The starting design is a 94-residue helical minibinder directed against the bacterial chaperone NapD.

Target sequence: MNISSAIIYIAPERLDEACAALLRMAGVEIHARSAEGKVVVTLEDDDTNSAADKYVALHGVPGVASVAMVYQFSDDESVDTEEVEA

Starting binder sequence: SNLSQGEIERLVRQGQGILAEMAAVVSKEPDEELKRRQAKIIHLFPTVLELVEDPLGKRLFEMAYNQMAAIAKDGKVKELLQQFKAVLDIIFNN

Predicted complex (target, then binder):
């Protein structure tokens, strides 16, 4: 089981629309959000899509400005997470 | 805040070490349902560490900590959770 966490930066005026879209994505759970447009999610791998595939898909959600992946725990080992914004 | 950036970075590294140990203990949990529930919560704590200077981080920590404390049964997991809280309390309450 591979789970990743991410911070999604969303335009505040589109926050509700973006969160509704996130809730429809398989293996994506919302855990917290701020009025400023930060949304914390977890992403679960499945047989078809990796966390990397889901990271790319997150950028297609309307109103998403950027996605910062945070620490992944894998079956083999913990990995360092790098900010992918920039 | 009264903490320097260097002090915050050291505390974050301490927190990361505690999380790695906690994840290792949880990975050996024989109850598969409990293991899965704890693993999902533990994956939020690295994001708390990314958000230590953002009010969202404190809110996320309080929620995730309360969820973990409510279900943890293993004494080592409870000990590590308290150690993690002690580190975050230094950052959030300064």
């Amino acid at each position: 089981m591979n789970i990743s966490s991410a911070i999604i930066y969303i335009a505040p005026e589109r926050l509700d629309e973006a969160c509704a879209a996130l809730l429809r994505m398989a293996g994506v759970e919302i855990h917290a959000r701020s009025a400023e447009g930060k949304v914390v999610v977890t992403l679960e791998d499945d047989d078809t899509n990796s966390a990397a595939d889901k990271y790319v898909a997150l950028h297609g959600v309307p109103g998403v400005a950027s996605v910062a992946m945070v620490y992944q725990f894998s079956d083999d080992e913990s990995v360092d997470t790098e900010e992918v914004e920039a | 805040s009264n903490l320097s950036q260097g002090e915050i970075e050291r505390l974050v590294r301490q927190g990361q070490g505690i999380l790695a140990e906690m994840a290792a203990v949880v990975s050996k949990e024989p109850d598969e349902e409990l293991k899965r529930r704890q693993a999902k919560i533990i994956h939020l704590f690295p994001t708390v560490l990314e958000l230590v200077e953002d009010p969202l981080g404190k809110r996320l920590f309080e929620m995730a900590y309360n969820q973990m404390a409510a279900i943890a049964k293993d004494g080592k997991v409870k000990e590590l959770l308290q150690q993690f809280k002690a580190v975050l309390d230094i950052i959030f309450n300064n």

All structures and effects on binding described here are computed, not measured. The binder lays its second helix across the target's strands. Along this helix, Lys40 pairs with target Glu29 and Glu44, His43 hydrogen-bonds to the target backbone, Leu44 rests on target His31 and Thr42, and Thr47 hydrogen-bonds to target Ser5. Helix 1 reaches target Phe73, while helix 3 covers target His31 to Ser34, Lys38 and Val40.

## Trial 1: position 21

The swap p.Glu21Lys reverses a charge on helix 1, where the glutamate has no lasting contact with NapD. Carrying it, the binder is predicted to bind about as well as the starting design. The lysine also stays clear of the target, which probably explains the indifference, and it is not kept.

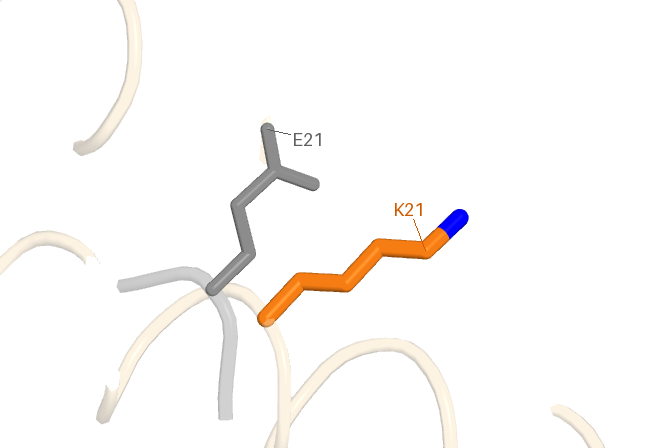
The p.Glu21Lys site, with the old side chain gray and the new one orange; target residues, blue in close-ups, are too distant to appear. Throughout, dashed lines are the polar contacts of just the one model drawn; the description keeps to bonds found in a majority of the models.

## Trial 2: positions 42 and 51

In p.Ile42Met/p.Leu51Ile, the outgoing residues touch target Phe73 and Ile7, respectively. Applied to the current lead, still the starting design, the pair strongly disfavors predicted binding and is dropped. Met42 loses Phe73, while Ile51, in the loop after helix 2, retains Ile7. Poorer hydrophobic packing is plausible, but neither swap can be blamed alone.

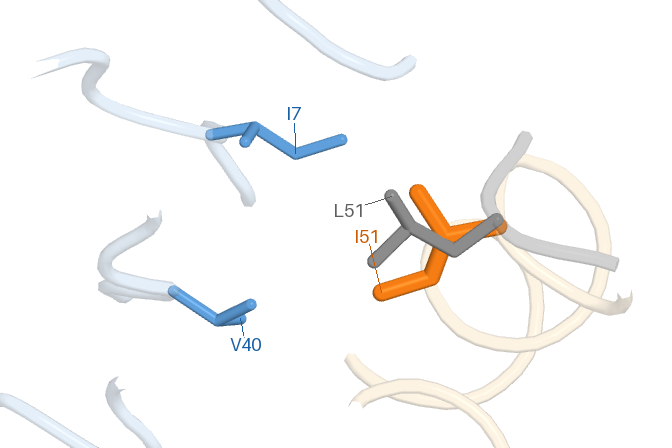
The p.Leu51Ile swap beside target Ile7 and Val40.

## Trial 3: position 60

The swap p.Leu60Tyr replaces a helix 3 leucine lying against target Val40. In this binder, it sharply reduces predicted binding and is discarded. The variant cannot be placed reliably on NapD, so its contacts are unknown; the larger, more polar ring may not fit the leucine's space.

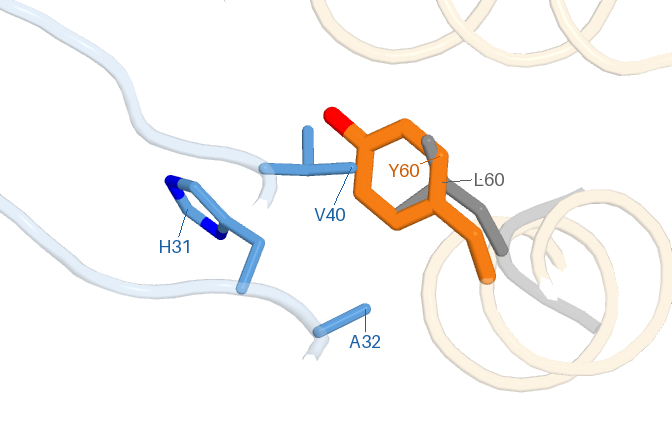
The p.Leu60Tyr swap with target His31, Ala32 and Val40.

## Trial 4: position 44

The swap p.Leu44Val shortens a side chain spanning target His31 and Thr42. Modelled binding deteriorates versus the current lead, so leucine stays. Valine keeps His31, which binder Leu60 now also touches, but loses Thr42. It is probably too short to cover both.

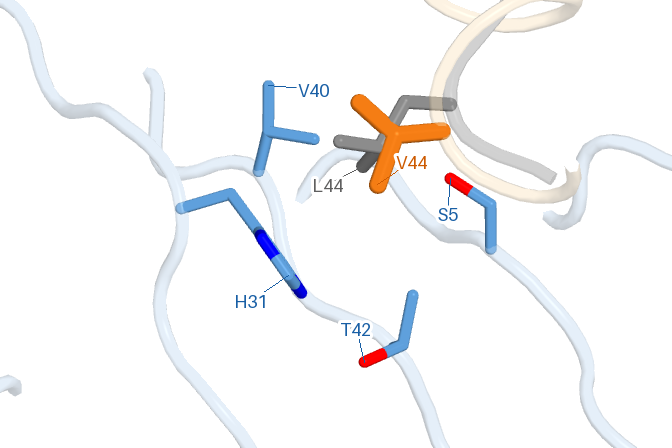
The p.Leu44Val swap among target Ser5, His31, Val40 and Thr42.

## Trial 5: positions 38 and 46

The pair p.Gln38Ser/p.Pro46Tyr alters helix 2, where Gln38 has no stable target partner and Pro46 meets target Tyr71 and Phe73. With both swaps, the binder is improved in predicted binding and becomes the current lead. Ser38 remains unengaged, Tyr46 lies against target Gln72, and binder Lys40 gains target Thr42. Removing a proline may regularize the helix, although the two swaps are not separated.

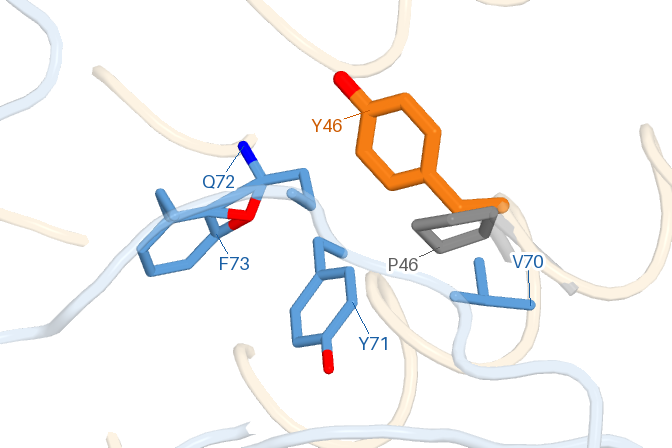
The p.Pro46Tyr swap alongside target Val70 through Phe73.

## Trial 6: position 88

The swap p.Leu88Met changes a helix 4 residue outside the interface. It is computed to be binding-neutral and is not retained. Binder His43 gains a backbone hydrogen bond to target Ser5, and binder Thr47 reaches target Val70, but the methionine itself finds no partner, presumably why so little changes.

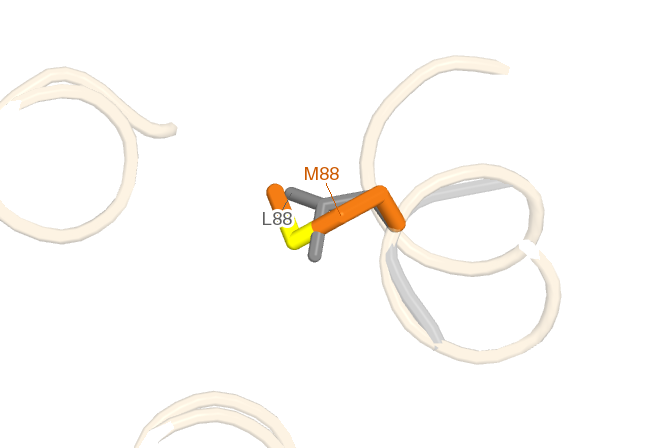
The p.Leu88Met site, with the earlier binder superimposed on the new pose.

## Trial 7: positions 44 and 46

In p.Leu44Gln/p.Tyr46Phe, the outgoing leucine contacts target His31 and Thr42, and the tyrosine target Gln72. Together the swaps reduce expected binding and are set aside. Gln44 hydrogen-bonds to His31, but both it and binder Lys40 lack the Thr42 contact, while Phe46 only grazes target Val70 and Tyr71. As with valine, lost packing at position 44 is a likely cause, though the second swap may contribute.

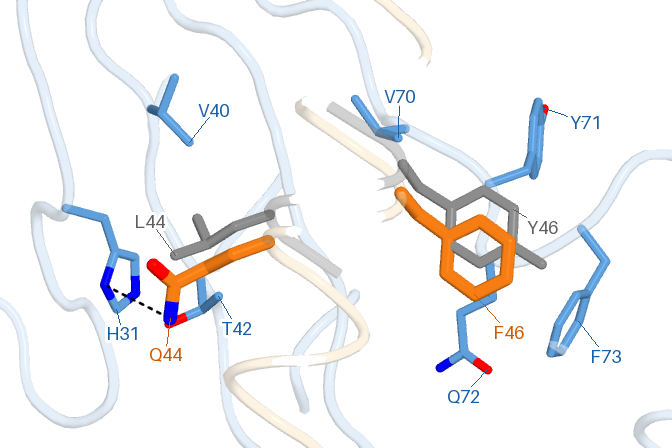
The p.Leu44Gln/p.Tyr46Phe swaps with target His31, Thr42 and Val70 through Phe73.

## Trial 8: position 40

The swap p.Lys40Asn replaces a lysine that forms salt bridges with target Glu29 and Glu44 and leans on Thr42. Predicted binding deteriorates steeply versus the current lead, and lysine is kept. Asparagine touches target Ile3 and Thr42 but makes neither bridge, suggesting that this acidic patch needs a long, positively charged partner.

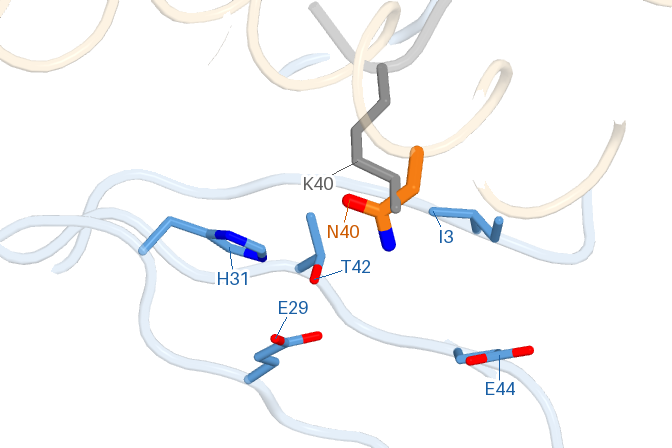
The p.Lys40Asn swap near target Ile3, Glu29, Thr42 and Glu44.

## Trial 9: positions 54 and 60

The pair p.Asp54Trp/p.Leu60Phe replaces a loop aspartate salt-bridged to target Lys38 and the leucine on target Val40. Carrying both, the binder is severely impaired in computed binding and is abandoned. No dependable arrangement of the complex emerges. Losing the charge pair could matter, as could crowding by a ring at position 60, which would agree with the tyrosine result.

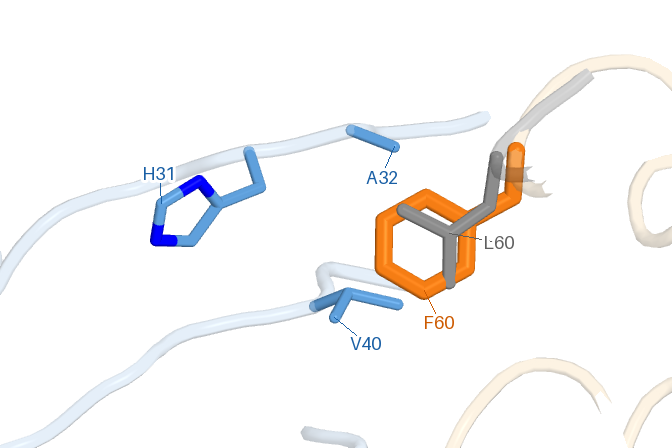
The p.Leu60Phe swap, overlaid on the earlier design's pose, with target His31, Ala32 and Val40.

## Trial 10: positions 20 and 23

The pair p.Ala20Gln/p.Ala23Tyr enlarges two helix 1 alanines, of which only Ala23 touches the target, at Phe73. Applied to the current lead, it favors predicted binding, and both swaps are carried forward. Both new side chains meet Phe73; binder Lys40 adds target Ile3, and binder His43 hydrogen-bonds to target Ser5 and Gln72. Fuller burial of the Phe73 ring may explain the gain, with each swap's share unresolved.

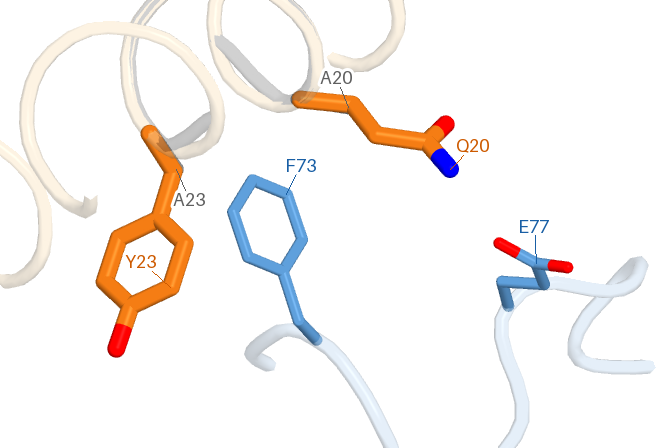
The p.Ala20Gln/p.Ala23Tyr swaps near target Phe73 and Glu77, with the earlier binder superimposed on the new pose.

## Trial 11: position 43

The swap p.His43Ala removes a ring that lies against target Ile3 and Gln72 and hydrogen-bonds to both. In this binder, it boosts modelled binding and joins the current lead. Alanine keeps only the backbone hydrogen bond to target Ser5. Elsewhere, binder Ser27 reaches target Phe73 and binder Lys35 target Met1, although binder Glu32 nears the like-charged target Asp75. A small residue may let the binder settle more snugly, outweighing the lost bonds.

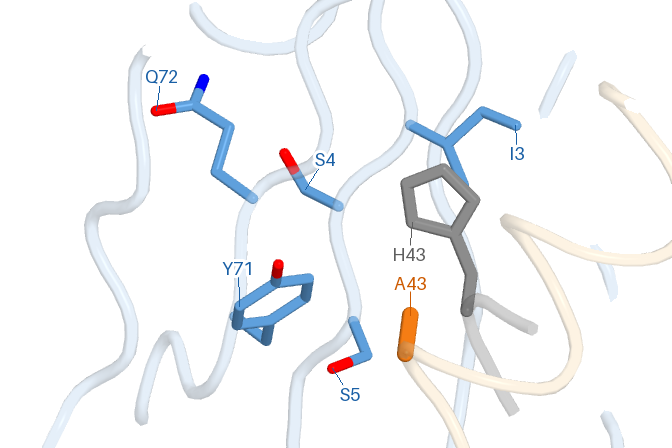
The p.His43Ala swap facing target Ile3, Ser4, Ser5, Tyr71 and Gln72.

## Trial 12: positions 23 and 46

In p.Tyr23Ala/p.Tyr46Phe, the outgoing tyrosines rest on target Phe73 and Tyr71, respectively. Predicted binding holds steady versus the current lead, which stays in place. Both contacts survive, while binder Val26 gains Phe73 and binder Arg36 gains packing against target Glu44. Neither the ring at 23 nor the hydroxyl at 46 appears essential here, perhaps because neighbors compensate.

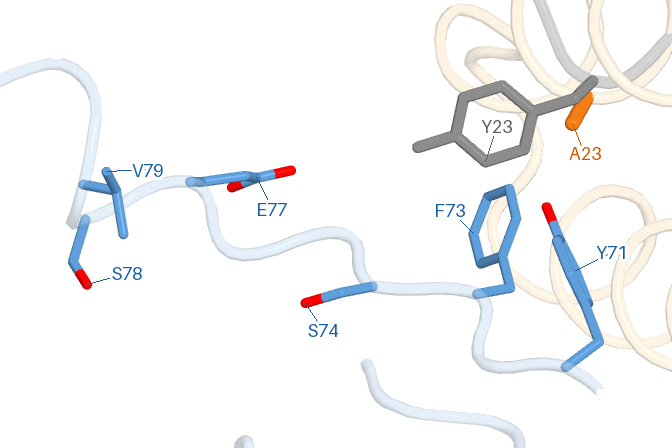
The p.Tyr23Ala swap with target Tyr71, Phe73, Ser74 and Glu77.

## Trial 13: positions 43 and 47

The pair p.Ala43Arg/p.Thr47Asn changes two residues hydrogen-bonded to target Ser5; the threonine also contacts target Ile7, Val40 and Val70. The resulting binder is greatly impaired in predicted binding and is not pursued. Arg43 makes extensive contacts, including a salt bridge to target Asp75, while Asn47 keeps the Ser5 bond but loses Ile7. Binder Tyr23 and Ser27 leave target Phe73 as Gln20 returns to it. Bulk at 43, the missing threonine methyl, or both may be responsible.

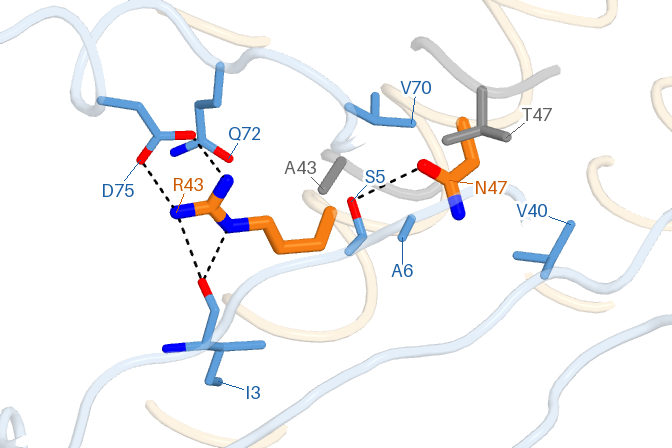
The p.Ala43Arg/p.Thr47Asn swaps among target Ile3, Ser5, Val40, Val70, Gln72 and Asp75.

## Trial 14: position 44

The swap p.Leu44Phe puts a ring where leucine meets target His31 and Thr42. Introduced into the current lead, it strongly disfavors computed binding and is rejected. Phenylalanine keeps both partners, but binder Lys35, Thr47 and Leu56 lose target Met1, Val70 and Ser34, respectively. Taken with valine and glutamine, this suggests a site matched to leucine's shape as well as its hydrophobicity.

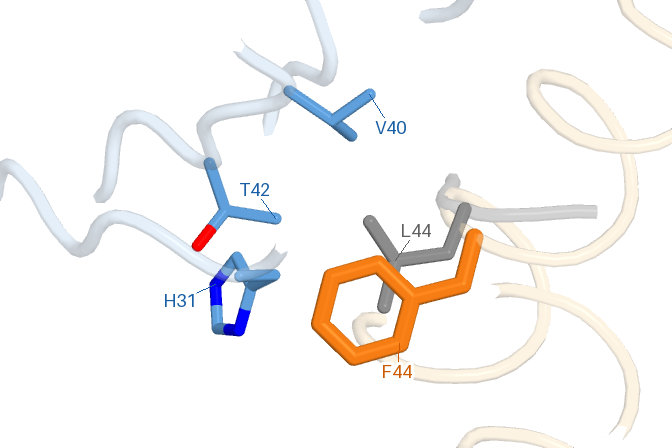
The p.Leu44Phe swap against target His31, Val40 and Thr42.

## Trial 15: positions 27 and 46

In p.Ser27Lys/p.Tyr46Gly, the original residues touch target Phe73 and Tyr71, respectively. The pair does not appreciably alter expected binding and is not adopted. Lys27 lies against target Asp75, and Gly46 merely brushes target Val70 and Tyr71, while binder Tyr23 takes up Tyr71. Tolerance of glycine hints that position 46 needs no ring, though the lysine could mask a cost.

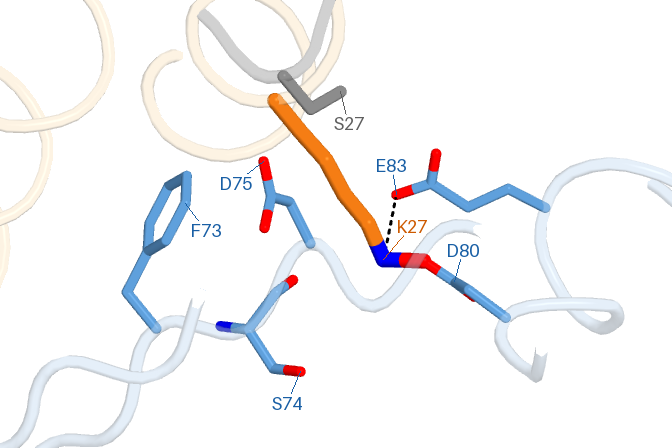
The p.Ser27Lys swap near target Phe73, Ser74, Asp75, Asp80 and Glu83.

## Trial 16: positions 36 and 63

The pair p.Arg36Thr/p.Met63Asn replaces an arginine that touches target Met1 and pairs with target Glu44, and a helix 3 methionine on target His31. Modelled binding holds level, and the current lead stands. Thr36 keeps Met1 without the salt bridge, and Asn63 scarcely reaches His31. Binder Lys40 and Leu60 add packing against Glu44 and His31, respectively, possibly covering the losses.

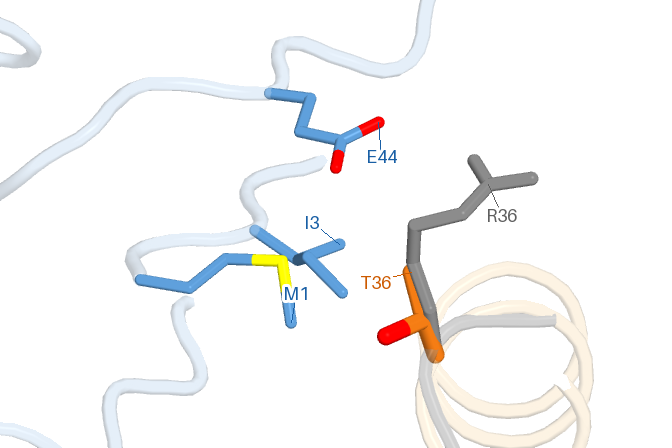
The p.Arg36Thr swap beside target Met1, Ile3 and Glu44.

## Trial 17: position 43

The swap p.Ala43Tyr enlarges a residue whose only contact is a backbone hydrogen bond to target Ser5. Carrying it, the binder is impaired in predicted binding relative to the current lead, so alanine remains. Tyrosine contacts target Ile3, Gln72 and Phe73, but the Ser5 bond disappears, as do the contacts that binder Ser27 and Lys35 gained with alanine. Bulk here probably hinders close seating of the helix.

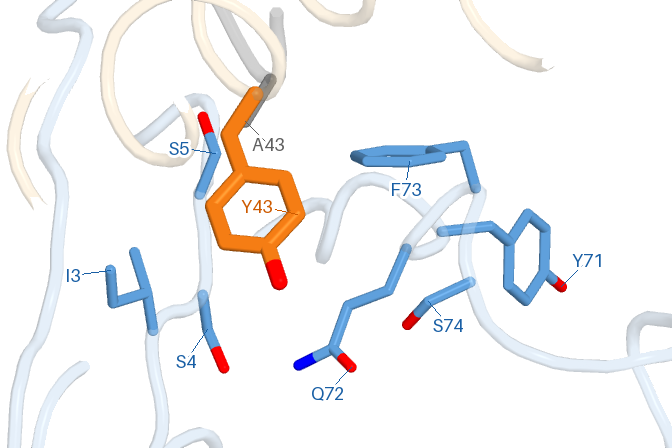
The p.Ala43Tyr swap with target Ile3, Ser5, Gln72 and Phe73.

## The final design and the preferences of NapD

The best design is that of trial 11, carrying p.Ala20Gln/p.Ala23Tyr/p.Gln38Ser/p.His43Ala/p.Pro46Tyr. It is predicted to bind far better than the starting design, through a confidently modelled interface.

Final binder sequence: SNLSQGEIERLVRQGQGILQEMYAVVSKEPDEELKRRSAKIIALFYTVLELVEDPLGKRLFEMAYNQMAAIAKDGKVKELLQQFKAVLDIIFNN

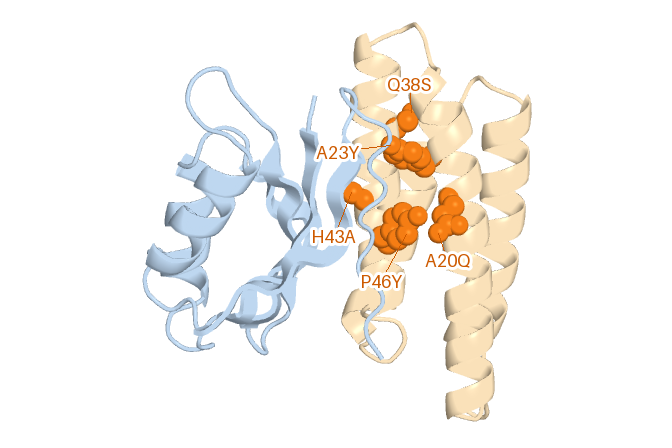
The final complex, with the target pale blue, the binder pale orange and the side chains that differ from the start as orange spheres.

The predictions favor a helix seated closely on the strands of NapD. On the binder, this means a long cation at position 40 for target Glu29 and Glu44, a small residue at 43 beside target Ser5, leucine at 44 over target His31 and Thr42, and an aliphatic side chain at 60 on target Val40.

Evidence from paired swaps is less certain. It supports keeping binder Ile42, Thr47 and Leu51 against the target's hydrophobic residues, keeping binder Asp54 opposite target Lys38, and covering target Phe73 from helix 1. Binder positions 23, 27, 36, 46 and 63 appear accommodating, although proline at 46 may be best left out.

The predictions weigh against neutralizing binder position 40, placing aromatic rings at 44 or 60, and making 44 shorter or polar. They also disfavor bulk at 43, even when the larger side chain makes more contacts of its own.